Target, ribosome-binding factor A: MRERGHRAERVAELIREELGELLQCEVKDPRVGFATVIAVHVSADMRTARVAVSILGDESQKKQSMEGLASARNYLRHELAQRLGLRHVPAMVFELDRTEESAQRIEELLRQSRNKP

Starting nanobody binder (both chains numbered sequentially): EVQLLESGGGLVQPGGSLRLSCAASGRTDSLRAMGWFRQAPGKGREFVATIPLRSGTTYYGDSVKGRFTISRDNSKNTAYLQMNSLRAEDTAVYYCAAAPRLSPDWDLPESYDYWGQGTQVTVSS

Structure prediction before any mutation:
Amino acid sequence: MRERGHRAERVAELIREELGELLQCEVKDPRVGFATVIAVHVSADMRTARVAVSILGDESQKKQSMEGLASARNYLRHELAQRLGLRHVPAMVFELDRTEESAQRIEELLRQSRNKP
Amino acid sequence: EVQLLESGGGLVQPGGSLRLSCAASGRTDSLRAMGWFRQAPGKGREFVATIPLRSGTTYYGDSVKGRFTISRDNSKNTAYLQMNSLRAEDTAVYYCAAAPRLSPDWDLPESYDYWGQGTQVTVSS
């Protein structure tokens, strides 16, 4: 990977890995433990990180987990700043990823019954 | 405040394998990444591999991807480099490097604060 506009992608990769570890190990709200970081996209100006999360559970559990993530956002941003040594950690926006995980699992079960995609 | 000691270098035939170790001592609880660089005679330092110590995600230079594997032992603060399918162009002094913070420039030597003295790897028939 070269530095020709790939810095945002590298920062996103580091955020994805370190945030995943933070959510498992450091956040005290147990609702967040059901969340898995799927992808992180950092804007070209490095100001915003859009964080796609997958949450195991029903709609009530998904809502509670998203609320837990939102309430922990400032803590998580502070911890990432320490781990990454960034002067400016992108502001995080958490998004629930419903289509990739849920749809793929449902479609794989249906495909295993010999339906076409 | 952190000292790095490499071991495991030596002479090996093409196609062979070696395992390098880097033991960190001193204030190792501050470390967040460990990695390997190499330097062949008359060349600059080339990035080989790095591992963020908490997440364990690995990154590799293009010339070694698929042949080398970096790993770590958190309880000993030791990084390992398993080198397989060695070639003559892998001949170099291999340096262990470590940093107290992660950097998106993990492939640049400037991102690392601590360095070992190096261990020679020679691949020759």

All structures and binding outcomes described here are computed predictions, not laboratory measurements.

## Candidate 1: P104A

Binder P104, in CDR3, rests against target R7, V11 and L14 and makes a backbone hydrogen bond to R10. For P104A, the model expects binding to fall, so the starting design stays. The candidate cannot be placed reliably on the target. Alanine probably gives up both the ring's nonpolar contact and its stiffening of the loop.

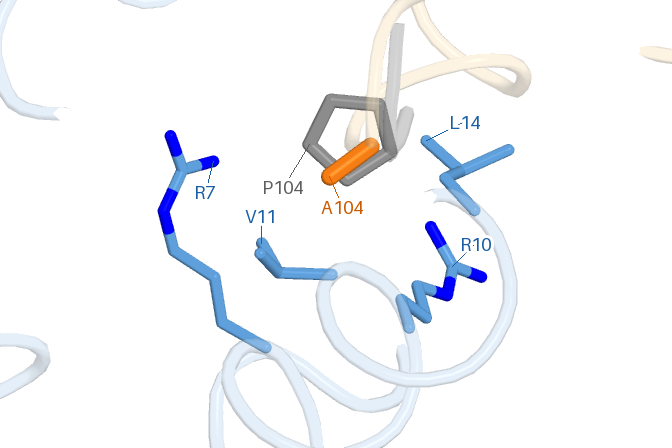
P104A with target R7, R10, V11 and L14, the old side chain in gray, the new one in orange and target residues in blue. The close-ups each come from a single predicted structure, whose polar contacts are dashed; a bond that most other predictions lack is treated as absent in the text.

## Candidate 2: S55D/P104S

Binder S55, in CDR2, touches target E17 and hydrogen bonds to E18, while P104 covers the target's V11/L14 patch. The binder with S55D/P104S is predicted to fall far short of the starting design and is dropped. No dependable binding geometry emerges. Aspartate may repel the glutamates and serine may suit the nonpolar patch poorly, but their effects cannot be separated.

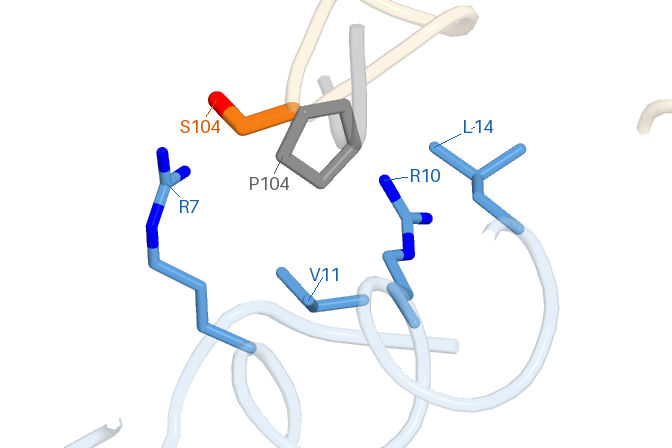
P104S laid onto the earlier design's pose, with target R7, R10, V11 and L14.

## Candidate 3: T57R/L102Y

Binder T57, in CDR2, hydrogen bonds to target E17. In CDR3, L102 lies against target E18 and L84 and pairs its backbone with that of R83. After T57R/L102Y, the modelled interface is plausibly less stable, and neither edit is kept. The new contacts are uncertain, though either larger side chain could crowd its site.

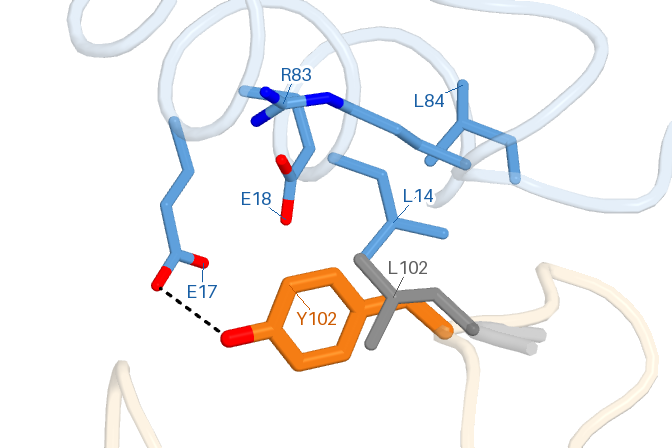
L102Y with target L14, E17, E18, R83 and L84.

## Candidate 4: D105M

Binder D105, in CDR3, forms a salt bridge with target R7. What D105M does, in the prediction, is reduce binding, so aspartate stays. The model settles on no clear arrangement. A likely cause is that neutral methionine cannot pair with the arginine's positive charge.

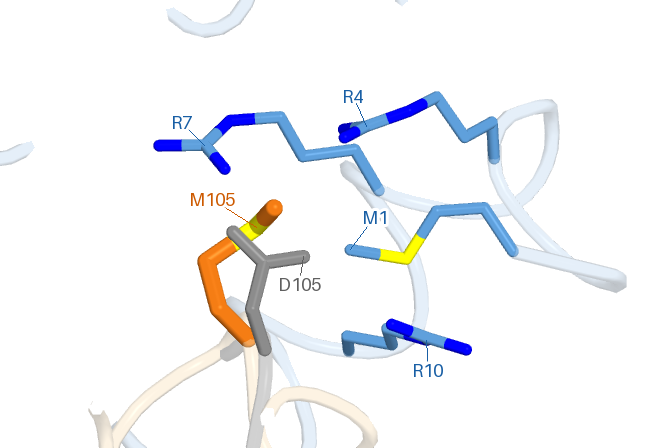
D105M with target M1, R4, R7 and R10.

## Candidate 5: P104R

This edit replaces the binder proline lying among target R7, R10, V11 and L14. Carrying P104R, the binder is expected to underperform the starting design by a wide margin, and it is set aside. Its placement is unresolved, but a long, positive side chain seems ill suited to a nonpolar patch bordered by arginines.

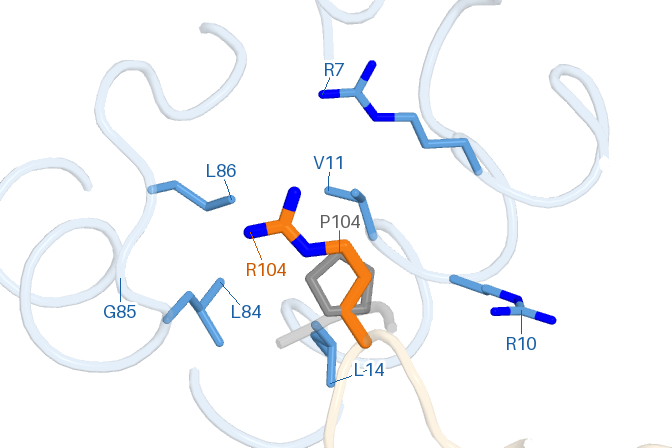
P104R with target R7, R10, V11, L14 and L86.

## Candidate 6: R101K/D107E

In CDR3, binder R101 touches target G85, and binder D107 forms a salt bridge with target R10. Evaluated by the model, R101K/D107E helps binding greatly and becomes the best design so far.

K101 lies along target Q82, R83, L84 and G85 and hydrogen bonds to the backbone of A81. E107 keeps the bridge to target R10. Lysine may fit well at this helix end, where exposed backbone carbonyls attract positive charge, although neither edit is tested alone.

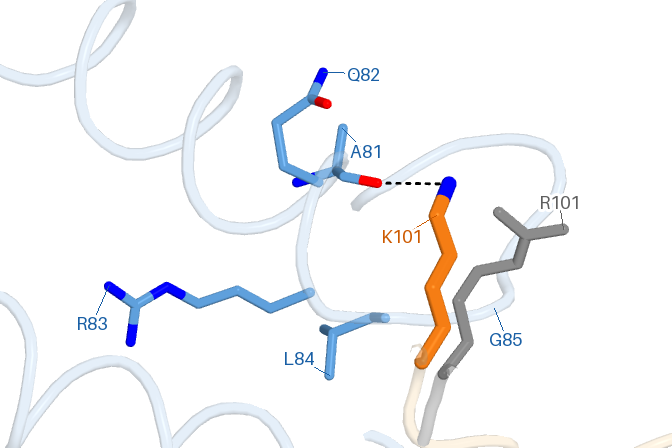
R101K with target A81, Q82, R83, L84 and G85.

## Candidate 7: Y59W/P100T

In the best design so far, Y59 in CDR2 only grazes target E13 and E17, and P100 in CDR3 just reaches target Q82 and R83. For Y59W/P100T, the model expects binding to hold, and the edits are not adopted. W59 leans on target E13, while T100 finds no lasting contact. Both positions may be too peripheral for these edits to matter much.

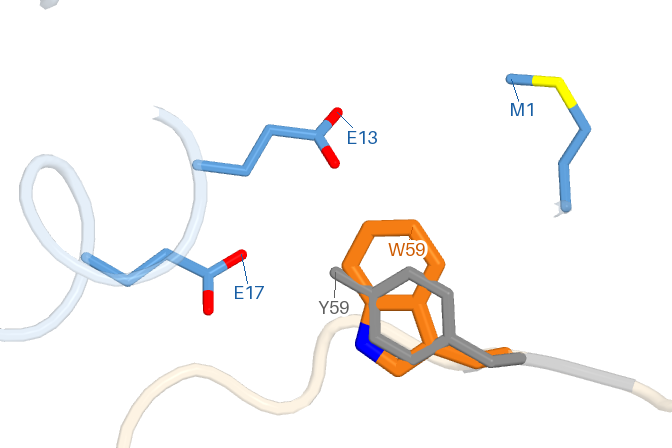
Y59W with target M1, E13 and E17.

## Candidate 8: S103G

Binder S103, in CDR3, makes only faint contact with target L14 and G85. The binder with S103G is predicted to trail the best design so far badly, so serine stays.

G103 brushes target L14 and L84, but its neighbours lose contacts. Binder K101 gives up its hydrogen bond to target A81 and its packing against L84, and binder L102 no longer rests on target E18. Glycine's flexibility probably loosens the loop that positions them.

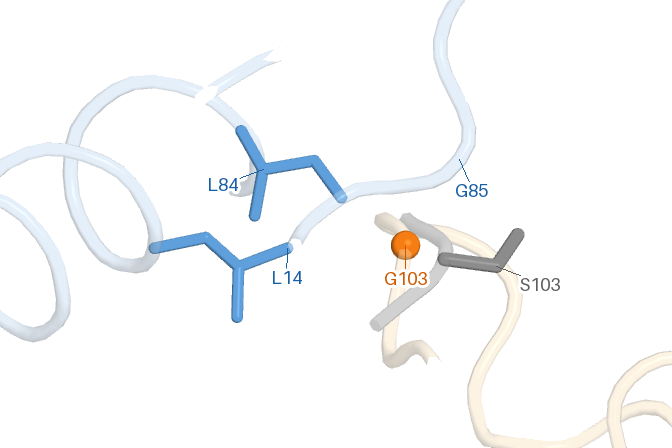
S103G with target L14, L84 and G85.

## Candidate 9: S55W/P104Q

Binder S55 now hydrogen bonds to target E17, and P104 contacts target R7, R10, V11, L14 and L86. After S55W/P104Q, the computed interface is plausibly much less stable, and the pair is discarded. There is no trustworthy bound structure to inspect. Losing proline again may be to blame, and bulky tryptophan may add crowding.

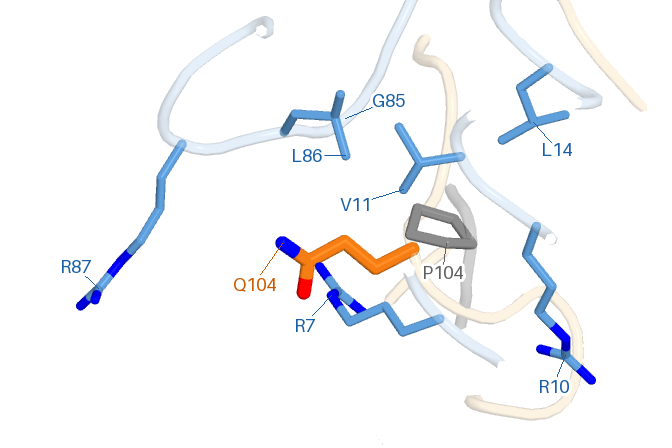
P104Q laid onto the earlier design's pose, with target R7, R10, V11, L14 and L86.

## Candidate 10: T57S/D105A

Binder T57 hydrogen bonds to target E17, and binder D105 pairs with target R7. The predicted effect of T57S/D105A is to reduce binding sharply, so both edits are rejected. How this candidate would sit is unclear. Removing the negative charge is a plausible cause, consistent with D105M, though T57S may contribute.

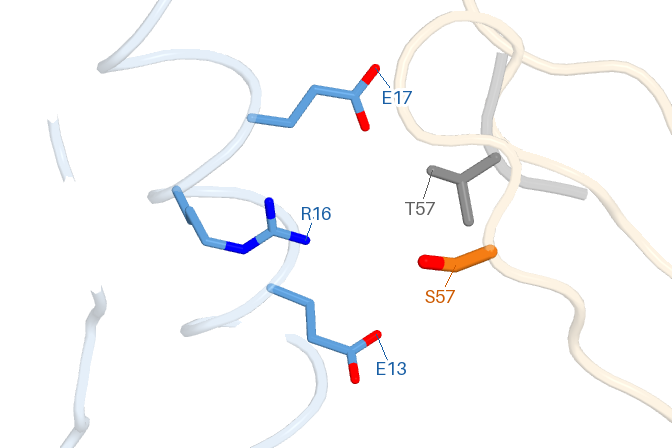
T57S with target E13, R16 and E17.

## Candidate 11: R32L/K101R

Binder R32, in CDR1, sits near the like charge of target R83, while binder K101 runs along target A81 to G85. Carrying R32L/K101R, the binder roughly matches the best design so far in predicted binding and does not replace it.

L32 rests against target R83. R101 hydrogen bonds to the target backbone at A81 and L84 but packs only against G85. Relief of repulsion might offset the lost packing, or both edits might matter little.

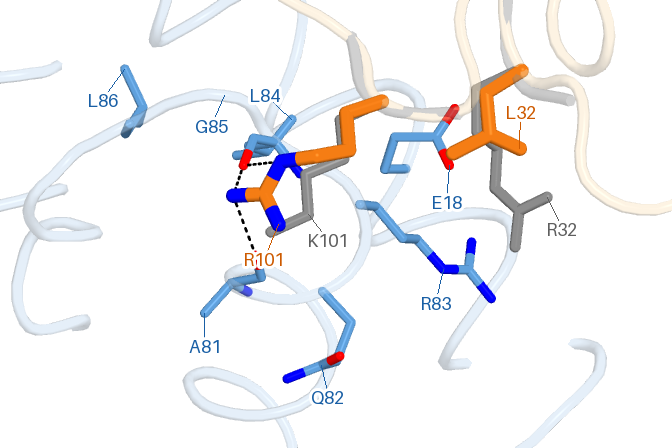
R32L/K101R with target E18 and A81 through L86.

## Candidate 12: L102I

Binder L102 contacts target L14, E18 and L84, and its backbone hydrogen bonds to those of R83 and G85. Evaluated computationally, L102I helps binding and joins the best design so far.

I102 keeps the same partners. Elsewhere, binder S55 gains a hydrogen bond to target E18, and binder Y59 settles against target L14. Isoleucine branches closer to the backbone, which may steady the loop and seat CDR2 better.

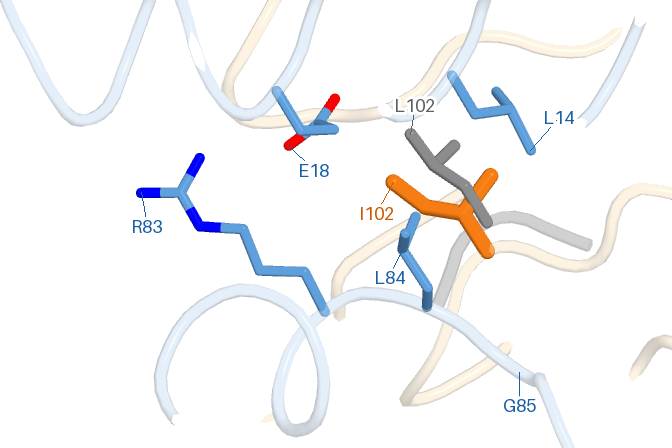
L102I with target L14, E18, R83, L84 and G85.

## Candidate 13: P104V/E107M

Binder P104 covers target V11, L14 and L86 and makes a backbone hydrogen bond to target R10, the salt bridge partner of binder E107. For P104V/E107M, the model expects binding to fall steeply, and neither edit is kept.

V104 retains proline's contacts and also presses against target R7 and R10. M107 touches R10 without a charge pairing, and binder D105 picks up a bridge to it. These contacts apparently do not make up for losing proline's rigidity, glutamate's charge or both.

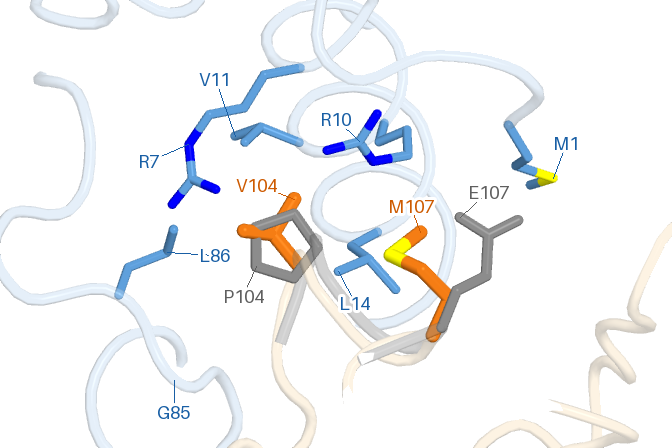
P104V/E107M with target R7, R10, V11, L14 and L86.

## Candidate 14: I102K/S103T

Binder I102 sits against target L14, E18 and L84, while S103 skims target L14 and G85. The binder with I102K/S103T is predicted to be about level with the best design so far, which stays.

K102 keeps its backbone bonds and contact with target L14, and forms salt bridges with E17 and E18. T103 remains marginal. Among other shifts, binder R54 loses a bridge to target E26 and packing against R83, so gains and losses may cancel.

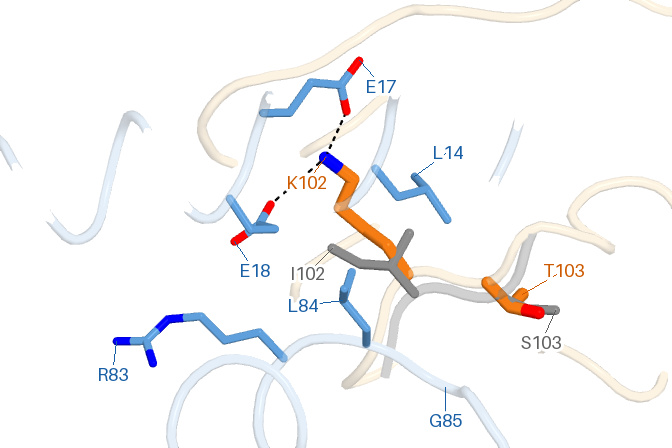
I102K/S103T with target L14, E17, E18, R83, L84 and G85.

## Candidate 15: R32N/S103N

Binder R32 now lies against target R83, and S103 lightly touches target L14 and G85. After R32N/S103N, the modelled interface is plausibly more stable, and both edits are carried forward. The asparagines keep the same partners, so contacts do not explain the gain. Removing a positive charge beside target R83 could help, as could a change in loop shape from N103.

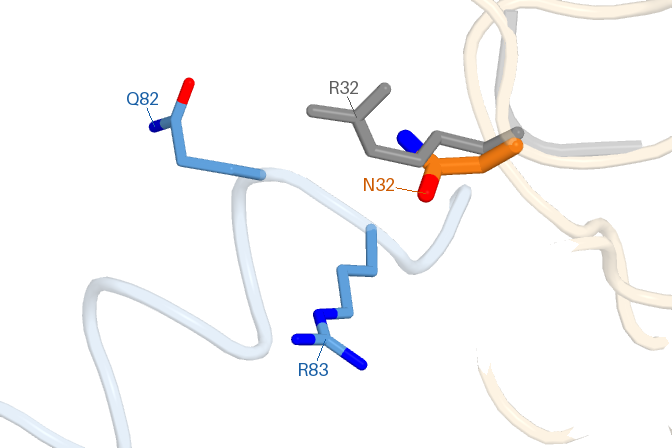
R32N with target Q82 and R83.

## Candidate 16: P100K/S111A

In CDR3, binder P100 scarcely reaches target Q82, and S111 has no consistent target contact. What P100K/S111A does is leave predicted binding about as it was, so it is not adopted. K100 and A111 remain just as uninvolved, which probably explains the result.

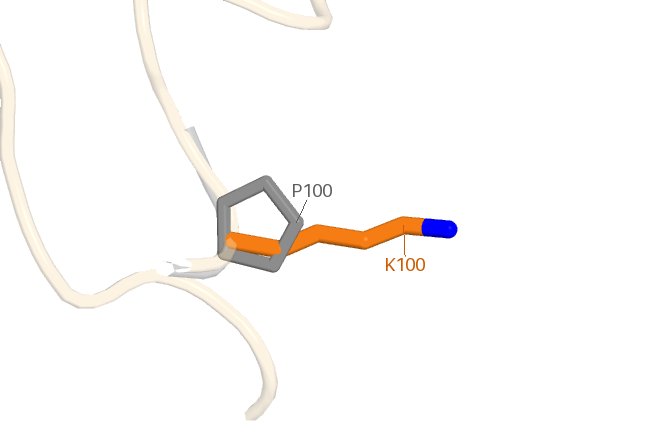
P100K, with no target residue close enough to draw.

## Final design

The overall best is candidate 15, which carries R32N/R101K/L102I/S103N/D107E. It is predicted to bind far better than the starting design, with a confidently modelled interface.

Final sequence: EVQLLESGGGLVQPGGSLRLSCAASGRTDSLNAMGWFRQAPGKGREFVATIPLRSGTTYYGDSVKGRFTISRDNSKNTAYLQMNSLRAEDTAVYYCAAAPKINPDWELPESYDYWGQGTQVTVSS

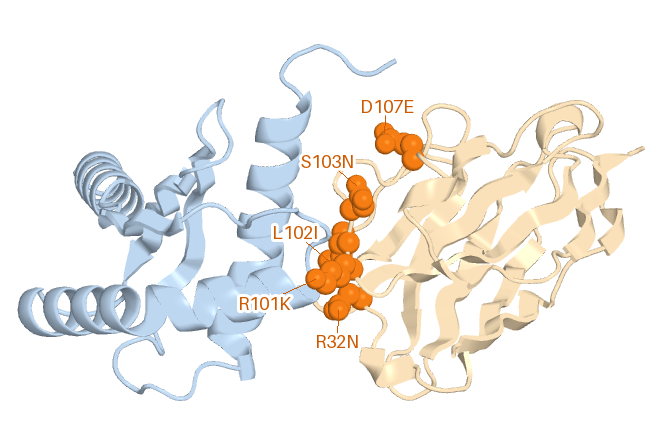
The whole final complex, with the target pale blue, the binder pale orange and side chains that differ from the start as orange spheres.

## What the predictions favor

CDR3 carries most of the interface. The predictions favor proline at binder position 104, against target V11, L14 and L86, and acidic side chains at 105 and 107, facing target R2, R7 and R10. At 102, isoleucine is preferred to leucine, while lysine is tolerated alongside S103T. Binder K101 fits along target A81 to G85, though its benefit is not separated from that of D107E.

In CDR2, small polar S55 and T57 hydrogen bond to target E18 and E17, and asparagines at binder positions 32 and 103 are favored as a pair. The edits tried at 59, 100 and 111 make little predicted difference.

The predictions argue against replacing binder P104, putting glycine at 103 or removing the charge at 105. Neutralizing 107 and editing 55 or 57 also look risky, although those edits appear only in combination with others.